How does an antibody get a grip on a surface that is mostly charged and polar? Our site, a stretch of helices and loops, mixes carboxylates with arginines and offers only a little hydrophobic surface between them. Every polar group a binder covers gives up water and needs something in return.

The target is a y4mF-family transcriptional regulator from Eubacteriales, possibly just one domain of it: MLASVKNDKVKIGDNLRIVREEKSLTQEKLAEKMDVDRQTVYRMEKGNYSMETFLVATLVLKVNLQDLLPKRYVHIEAEKSESQVDNICNEIRQMPEQDQAFVVGAMQNAKEYLEFTKKQKH

We start from this antibody Fv: VH: QVQLQESGAELVRPGASVKLSCKASGYPFALHYMNWVKQRPGQGLEWIGNINPGNGETNYNQKFKDKATLTVDKSSNTAYIQLSSPTSEDSAVYYCTRNTVKNSYWGQGTTLTVSA VL: DIQLTQSPALMSASPGEKVTMTCSASSSVDNVYWYQQKPRSSPKPWIYLTSKLASGVPARFSGSGSGTSYSLTISSMEAEDAATYYCQQDYEEPLTFGGGTKLELK

This is the structural model for those sequences.
Amino acid sequence: MLASVKNDKVKIGDNLRIVREEKSLTQEKLAEKMDVDRQTVYRMEKGNYSMETFLVATLVLKVNLQDLLPKRYVHIEAEKSESQVDNICNEIRQMPEQDQAFVVGAMQNAKEYLEFTKKQKH
Amino acid sequence: QVQLQESGAELVRPGASVKLSCKASGYPFALHYMNWVKQRPGQGLEWIGNINPGNGETNYNQKFKDKATLTVDKSSNTAYIQLSSPTSEDSAVYYCTRNTVKNSYWGQGTTLTVSA
Amino acid sequence: DIQLTQSPALMSASPGEKVTMTCSASSSVDNVYWYQQKPRSSPKPWIYLTSKLASGVPARFSGSGSGTSYSLTISSMEAEDAATYYCQQDYEEPLTFGGGTKLELK
């Protein structure tokens, strides 16, 4: 159990590194934003960190905790019909902004068409 | 306000183990590595190592790995350096430091004299 | 280990003179930090992230550099600037300091 959790801490640290790099931040820049030294960020990314340090990093990086955790710690509640809409919304959020605008516009057009057809059926 | 208060000057004989202290206040002690730095008279600064007070993890400069032992007491916000088998080469001022990218806080230094 | 070599080891300047000292790294680092130390006192943070002045440091000080070559400059020497200046890297462990540049008032 404990050895498995230590491996999970290493994976979480590596995920933090990946998020930092995706945001084009150096370890020094992240450390500056966290008000710590560079060594704190370096060690955290290797899996050596306190809960407090981990939480500060997630706040500064503006990353969701579940996106950092191994899947076995992510407990998803039962699927609901709204979850299908939520999934589609999440897919749209992952698109570039111009693609988001295009898809949202298409959805609005489809909604207007459906409202029109309801008026025609009478 | 961040303060690092080091213990007073020590005079020891060669081979007599010595332990120096650094009491921290004014910041979250467990969040910041505590570093130790050696300065011999008229010479530069050498990083000895650091300790994570949150979990006790230590990282040493290889030069000092067999000389220095870093510990902390979280209940008193105090960091310690123990020097084993001191020789005249260990006579120096020892600083504790707590650093962030923007700020570096240093204790006042503890002078250690190793004299036959 | 990354060695930091400071030059010159000792220098003098008259009030009003421009002062420049250098810090050379044995391999590339991202940034250096500078400290000022006066006799019987602990080092004081002076410049962080190569070019940013620590709190309370006079505007006559500046830092620059990249890679392996860094410098600290005083645009106009004042008597209170007489001290020893150290550069430091935190790019990799062990953290290392330069040997220092002692600046004296002429």

Whether a change helps binding, hurts it or leaves it alone is decided by computation, and the structures too are modelled rather than measured. Numbering runs sequentially along each chain. I label antibody residues heavy-chain or light-chain; unlabelled residues belong to the target. The starting design is the current lead until something beats it.

We begin in CDR-H3 with heavy-chain N99Y, at an asparagine that only grazes Val36 and Asp37. The variant is a poorer predicted binder. The tyrosine gets no closer, and although heavy-chain Arg98 gains a salt bridge to Asp35, light-chain Asp30 and Tyr91 lose their contacts with Arg38. The ring probably disturbs the fit without adding useful surface.

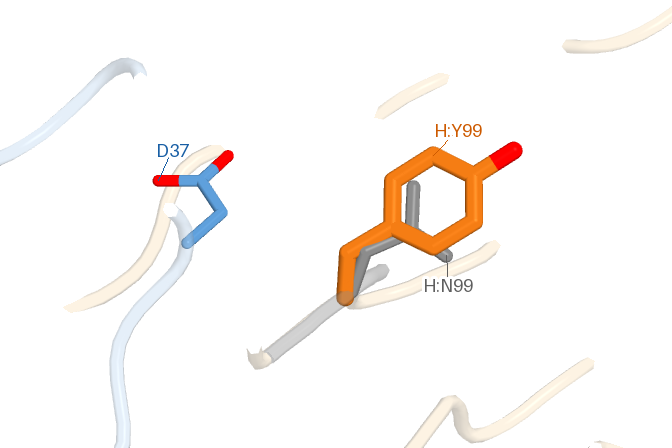
Heavy-chain N99Y beside Asp37, with the old side chain gray, the new one orange and target residues blue. Each close-up shows one of several predicted models, with close polar atoms joined by dashes; the text goes by what most predictions agree on, which may be fewer bonds.

Two residues along is heavy-chain V101A. This valine rests against Ala31 and Glu32, and its backbone hydrogen-bonds to that of Val36. The alanine comes out behind in the prediction. It keeps the backbone bond and Glu32 but no longer reaches Ala31, while heavy-chain Thr100 slips off Val36. The valine's methyl groups seem to fill space that matters.

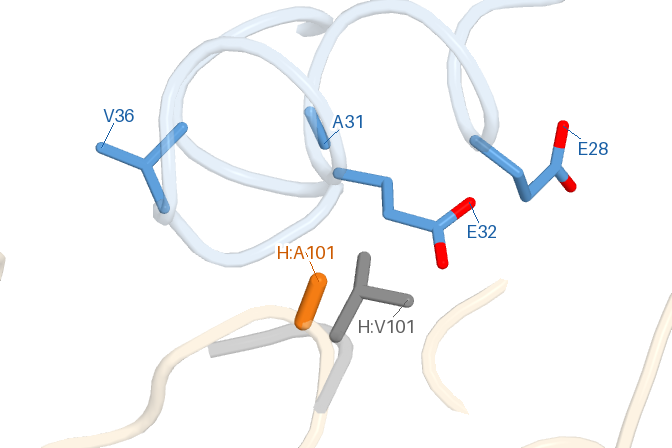
Heavy-chain V101A with Glu28, Ala31, Glu32 and Val36.

Now we pair heavy-chain T100R with light-chain D90N. The threonine lies against Asp35 and Val36; the aspartate sits near Glu28, touches Arg38 and bonds to Gln39 through its backbone. This is a far poorer predicted binder. The arginine forms a salt bridge with Asp35 but leaves Val36, and the asparagine makes backbone bonds to Arg38 and Gln39. The backbone bond from heavy-chain Val101 disappears, as does the bridge from light-chain Asp30 to Arg38. A new ion pair apparently cannot repay those losses, though we cannot divide the blame.

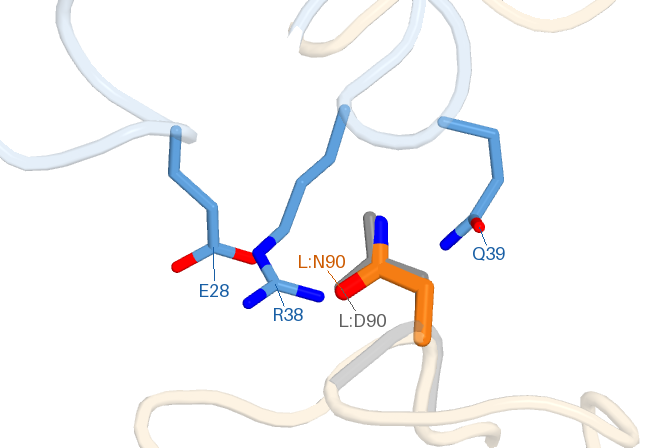
Light-chain D90N with Glu28, Arg38 and Gln39.

Consider heavy-chain Y33V/T100I. The tyrosine lies against Thr40 and Arg43, and the threonine against Asp35 and Val36. The variant falls far behind in the prediction, with no reliable bound structure to inspect. Valine cannot supply a ring's broad face, which is a plausible cause, but this pair alone cannot establish it.

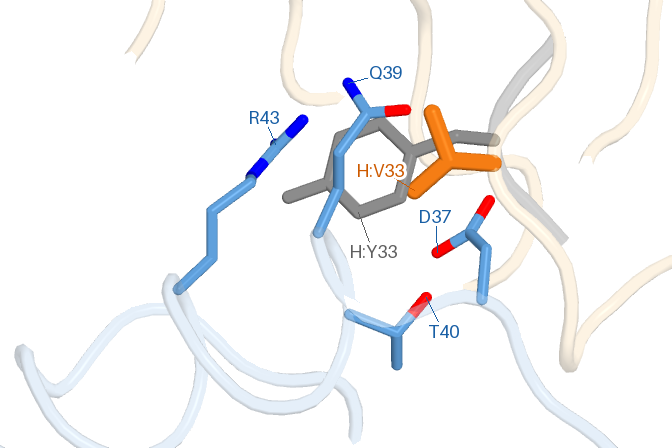
Heavy-chain Y33V with Asp37, Gln39, Thr40 and Arg43.

Next come heavy-chain E57D and light-chain D30K. The glutamate hydrogen-bonds to Asn48. The aspartate forms a salt bridge with Arg38 but also sits close to the like-charged Glu28. We get a better predicted binder, and both changes enter the current lead. The shorter heavy-chain Asp57 keeps the Asn48 bond, while light-chain Lys30 lies along Glu28 and pairs with its charge. Heavy-chain Ala30 and Leu31 also gain contacts. Turning repulsion into attraction is the likely benefit, although neither change is tested alone.

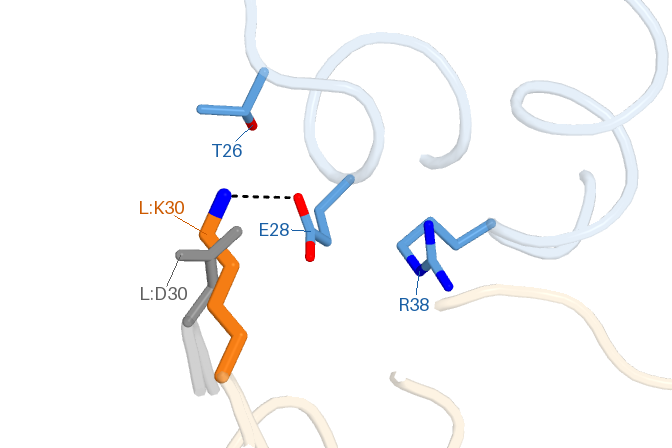
Light-chain D30K with Thr26, Glu28 and Arg38.

What about heavy-chain D57L, replacing the aspartate that bonds to Asn48? The prediction puts it behind the current lead. Leucine is similar in size but cannot accept a hydrogen bond, and it only brushes Asn48. That amide appears to prefer a polar neighbor.

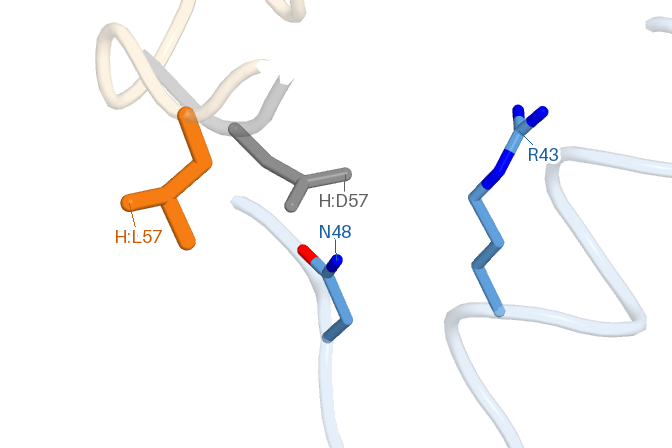
Heavy-chain D57L with Arg43 and Asn48.

Take heavy-chain H32F with light-chain E92D. The histidine touches Val36, and the glutamate has no lasting contact with the target. The result is a much poorer predicted binder, and the complex cannot be modelled with confidence. Phenylalanine keeps a ring but loses the imidazole's polar nitrogens. That may matter, though the light-chain change could also contribute.

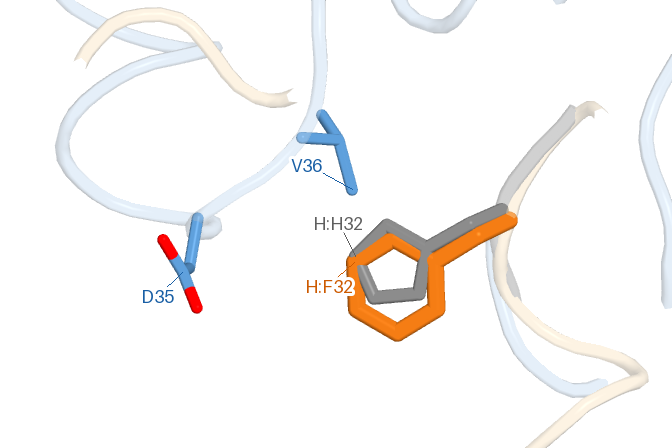
Heavy-chain H32F with Asp35 and Val36, the variant overlaid on the earlier design's pose.

Here we combine heavy-chain D57P, at the partner of Asn48, with light-chain L49K, at a leucine resting against Glu28. This pair comes out far behind in the prediction. Lysine gains a salt bridge to Glu32, but light-chain Lys30 loses Glu28. Proline hardly reaches Asn48, and heavy-chain Asn55 loses its bond to that residue too. Both regions seem to give up established contacts, and proline may also constrain the loop.

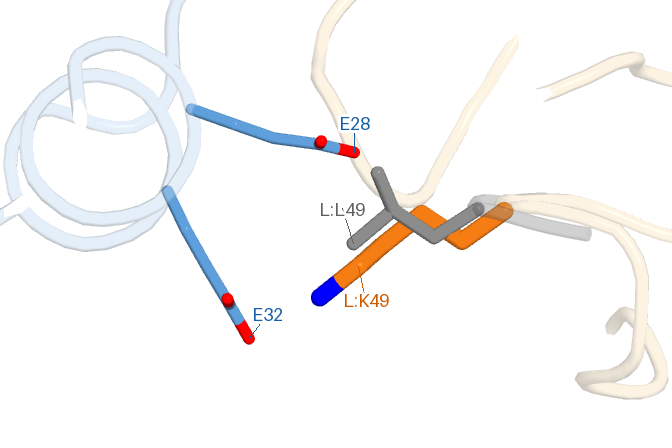
Light-chain L49K with Glu28 and Glu32.

Heavy-chain N59E puts an acid in place of an asparagine that touches and hydrogen-bonds to Arg43. Predicted binding is about unchanged, so the current lead stays. The glutamate lies against Arg43 without forming a salt bridge. Heavy-chain Asn50 picks up a bond to that arginine, while heavy-chain Asn55 and Asp57 let go of Asn48. Gains and losses appear to cancel.

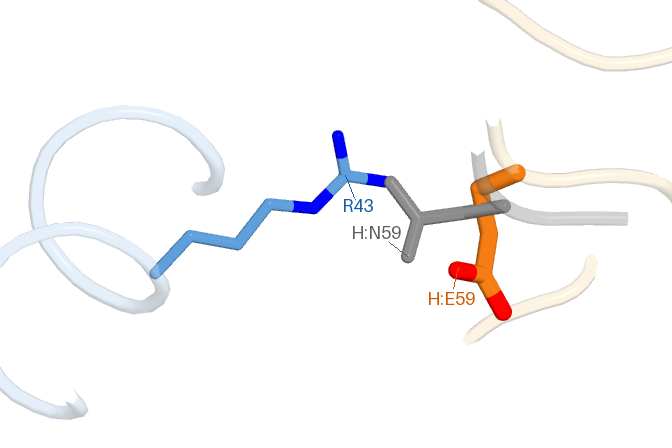
Heavy-chain N59E with Arg43.

Staying in CDR-H2, we try heavy-chain N52W/N55Y. The first asparagine skims Ser50; the second touches it and hydrogen-bonds to Asn48 and the backbone of Tyr49. The variant is a far poorer predicted binder, with no dependable pose. Two large rings may crowd this target loop while removing amides suited to it.

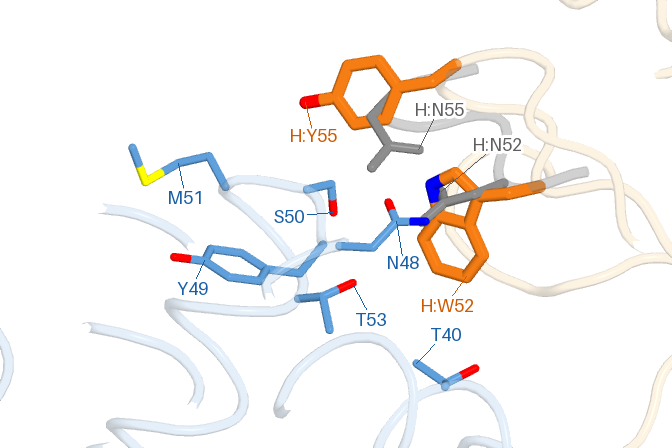
Heavy-chain N52W/N55Y with Thr40, Asn48, Tyr49, Ser50, Met51 and Thr53.

Over in CDR-H1, heavy-chain P28Y replaces a proline that makes no steady contact with the target. It comes out ahead in the prediction and becomes the current lead. The tyrosine reaches Glu52, lying against it and making a hydrogen bond. The likely benefit is added contact at the rim without sacrificing any elsewhere.

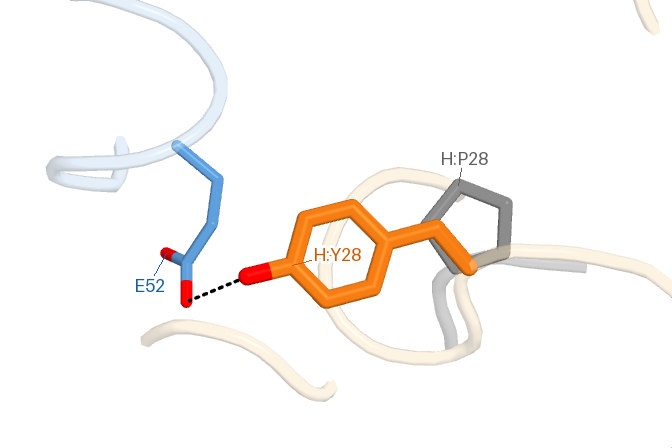
Heavy-chain P28Y with Glu52.

Now heavy-chain H32L/T100L. In the current lead, the histidine touches Val36 and hydrogen-bonds to the backbone of Asp35, and the threonine touches both. Here the prediction falls far behind and offers no trustworthy placement. Both variants lacking this histidine fare badly, which suggests its shape or polarity matters, but each carries another change.

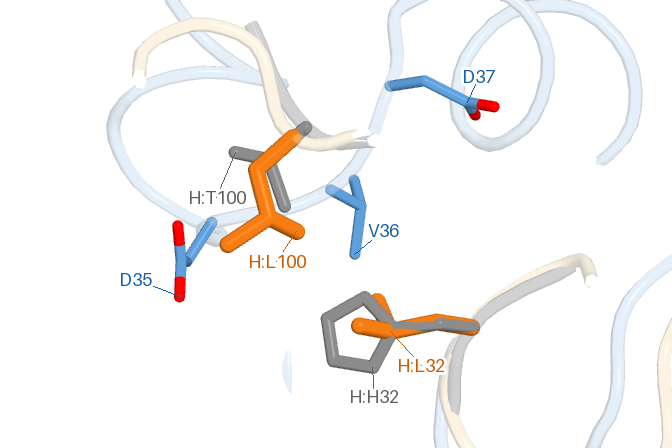
Heavy-chain H32L/T100L with Asp35, Val36 and Asp37, the variant overlaid on the earlier design's pose.

With light-chain L49R we return to the leucine against Glu28. The arginine makes a poorer predicted binder, despite salt bridges to Glu28 and Glu32. Light-chain Lys30 no longer lies along Glu28, and heavy-chain Asn59 draws away from Arg43. As with lysine here, an extra cation may compete with an existing partner, while also paying to shed its water.

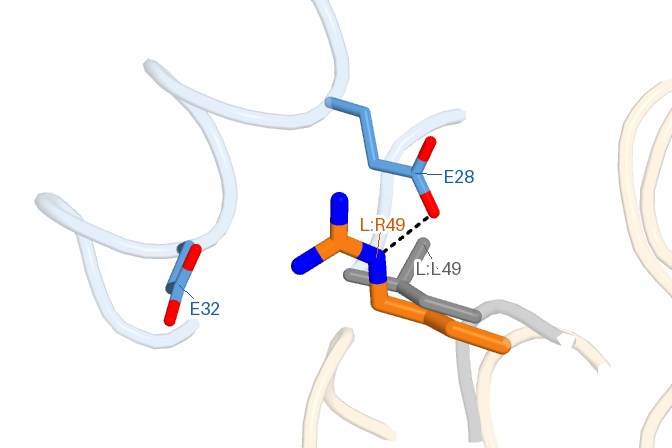
Light-chain L49R with Glu28 and Glu32.

Then there is heavy-chain G56D/N59Y. The glycine has no steady target contact, and the asparagine hydrogen-bonds to Arg43. This is a better predicted binder, and we carry both changes forward. The aspartate stays clear of the target, while the tyrosine lies against Arg43. Heavy-chain Asn50 now bonds to Gln39 and Arg43, and light-chain Glu93 to Gln39, though heavy-chain Asp57 loses its Asn48 bond. An aromatic face suits arginine and may explain the gain, but the aspartate could act indirectly.

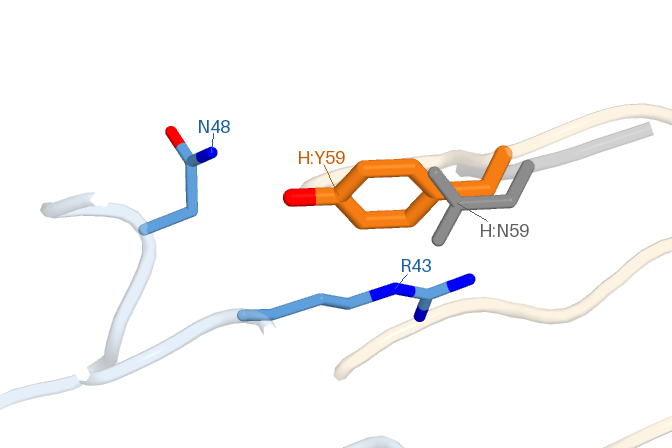
Heavy-chain N59Y with Arg43 and Asn48.

We turn to heavy-chain N55D with light-chain D90E. The asparagine touches Ser50 and bonds to the backbone of Tyr49; the aspartate holds Arg38 through a salt bridge and a backbone bond. The prediction comes out roughly level, and neither change is kept. The Tyr49 bond and the salt bridge both vanish, leaving the Ser50 contact and the backbone bond to Arg38. The contacts do not explain why this costs so little.

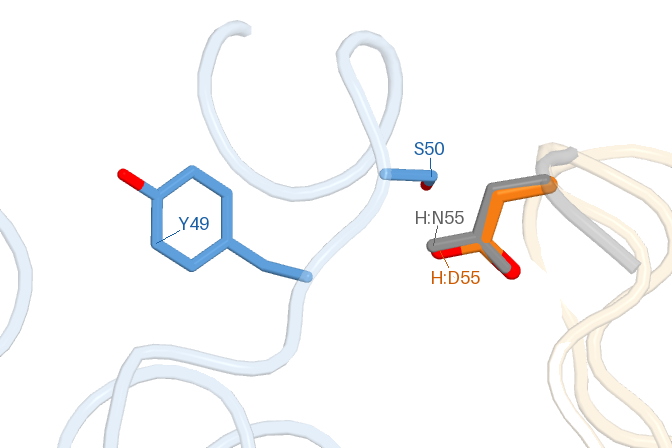
Heavy-chain N55D with Tyr49 and Ser50.

Heavy-chain Y28W/T100I alters the tyrosine against Glu52 and the threonine against Asp35 and Val36. It roughly ties with the current lead in the prediction, so the lead stands. Tryptophan keeps Glu52 and extends to Val56, and isoleucine preserves the threonine's contacts, perhaps because both branch at the beta carbon. That tolerance points toward Y33V as the trouble in the earlier pair, although the background now differs.

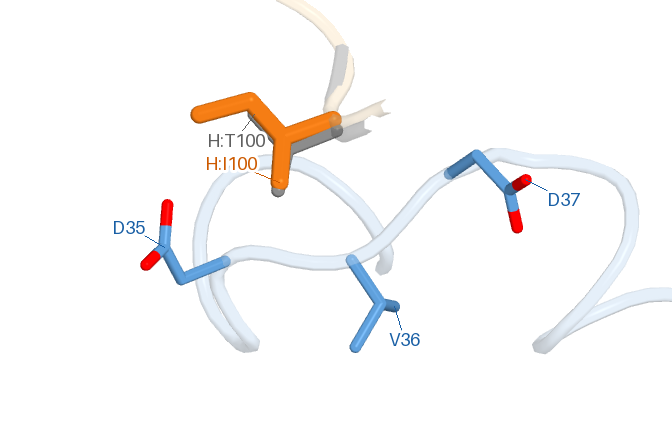
Heavy-chain T100I with Asp35, Val36 and Asp37.

Now look at heavy-chain L31I/N55S. The leucine spans Val36, Glu52 and Val56, and the asparagine touches Ser50 and bonds to Tyr49's backbone. The variant comes out behind in the prediction. Isoleucine touches Glu52 and Thr53 but misses both valines, serine loses the Tyr49 bond, and heavy-chain Lys102 loses its salt bridge to Glu32. Since the N55D variant gave up that same hydrogen bond at little cost, the lost hydrophobic contact is the likelier culprit.

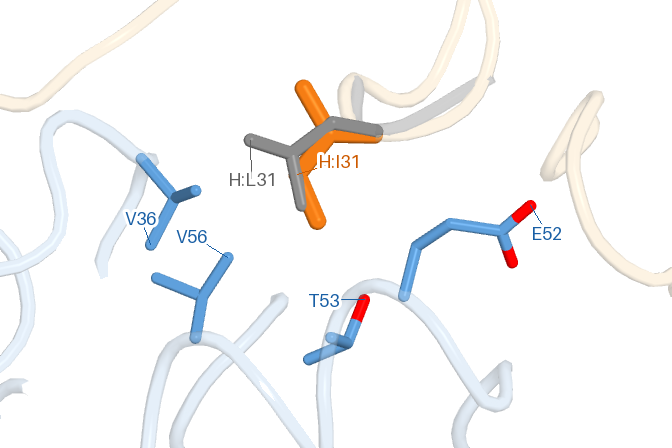
Heavy-chain L31I with Val36, Glu52, Thr53 and Val56.

The best design overall carries heavy-chain P28Y/G56D/E57D/N59Y and light-chain D30K. It is a far better predicted binder than the start, with a confidently modelled interface: VH: QVQLQESGAELVRPGASVKLSCKASGYYFALHYMNWVKQRPGQGLEWIGNINPGNDDTYYNQKFKDKATLTVDKSSNTAYIQLSSPTSEDSAVYYCTRNTVKNSYWGQGTTLTVSA VL: DIQLTQSPALMSASPGEKVTMTCSASSSVKNVYWYQQKPRSSPKPWIYLTSKLASGVPARFSGSGSGTSYSLTISSMEAEDAATYYCQQDYEEPLTFGGGTKLELK

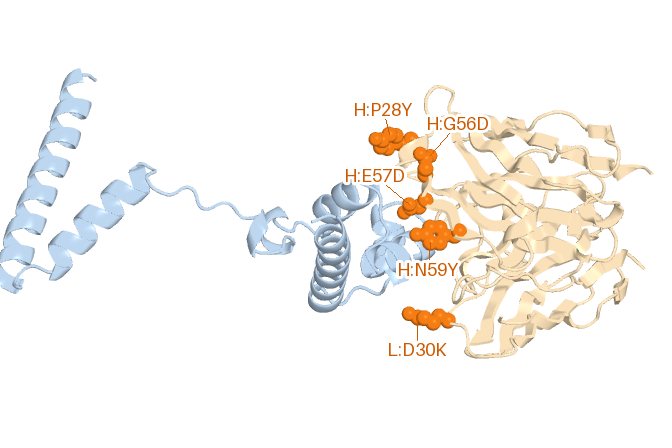
The final complex, with the target pale blue, the binder pale orange and side chains that differ from the start shown as orange spheres.

So what does this target want? At Glu28 and Glu32, the predictions favor well-placed positive charges, light-chain Lys30 and heavy-chain Lys102, with light-chain Leu49 left neutral. In the best design, Arg38 and Arg43 meet acids, light-chain Asp90 and Glu93. Arg43 also has aromatic neighbors, heavy-chain Tyr33 and Tyr59, and shares the hydrogen-bonding heavy-chain Asn50 with Gln39.

Around Ala31, Val36 and Val56, the predictions favor snug aliphatic side chains: heavy-chain Val101, with its backbone bond intact, heavy-chain Leu31, and threonine or isoleucine at heavy-chain position 100. Heavy-chain His32 looks worth keeping. Glu52 suits an aromatic ring at heavy-chain position 28, while the loop from Asn48 to Ser50 suits small polar residues at heavy-chain positions 55 and 57.

The predictions argue against forcing large rings into heavy-chain position 99 or the pair at 52 and 55, against trimming side chains that already fit, and against adding a salt bridge at the expense of the contacts around it.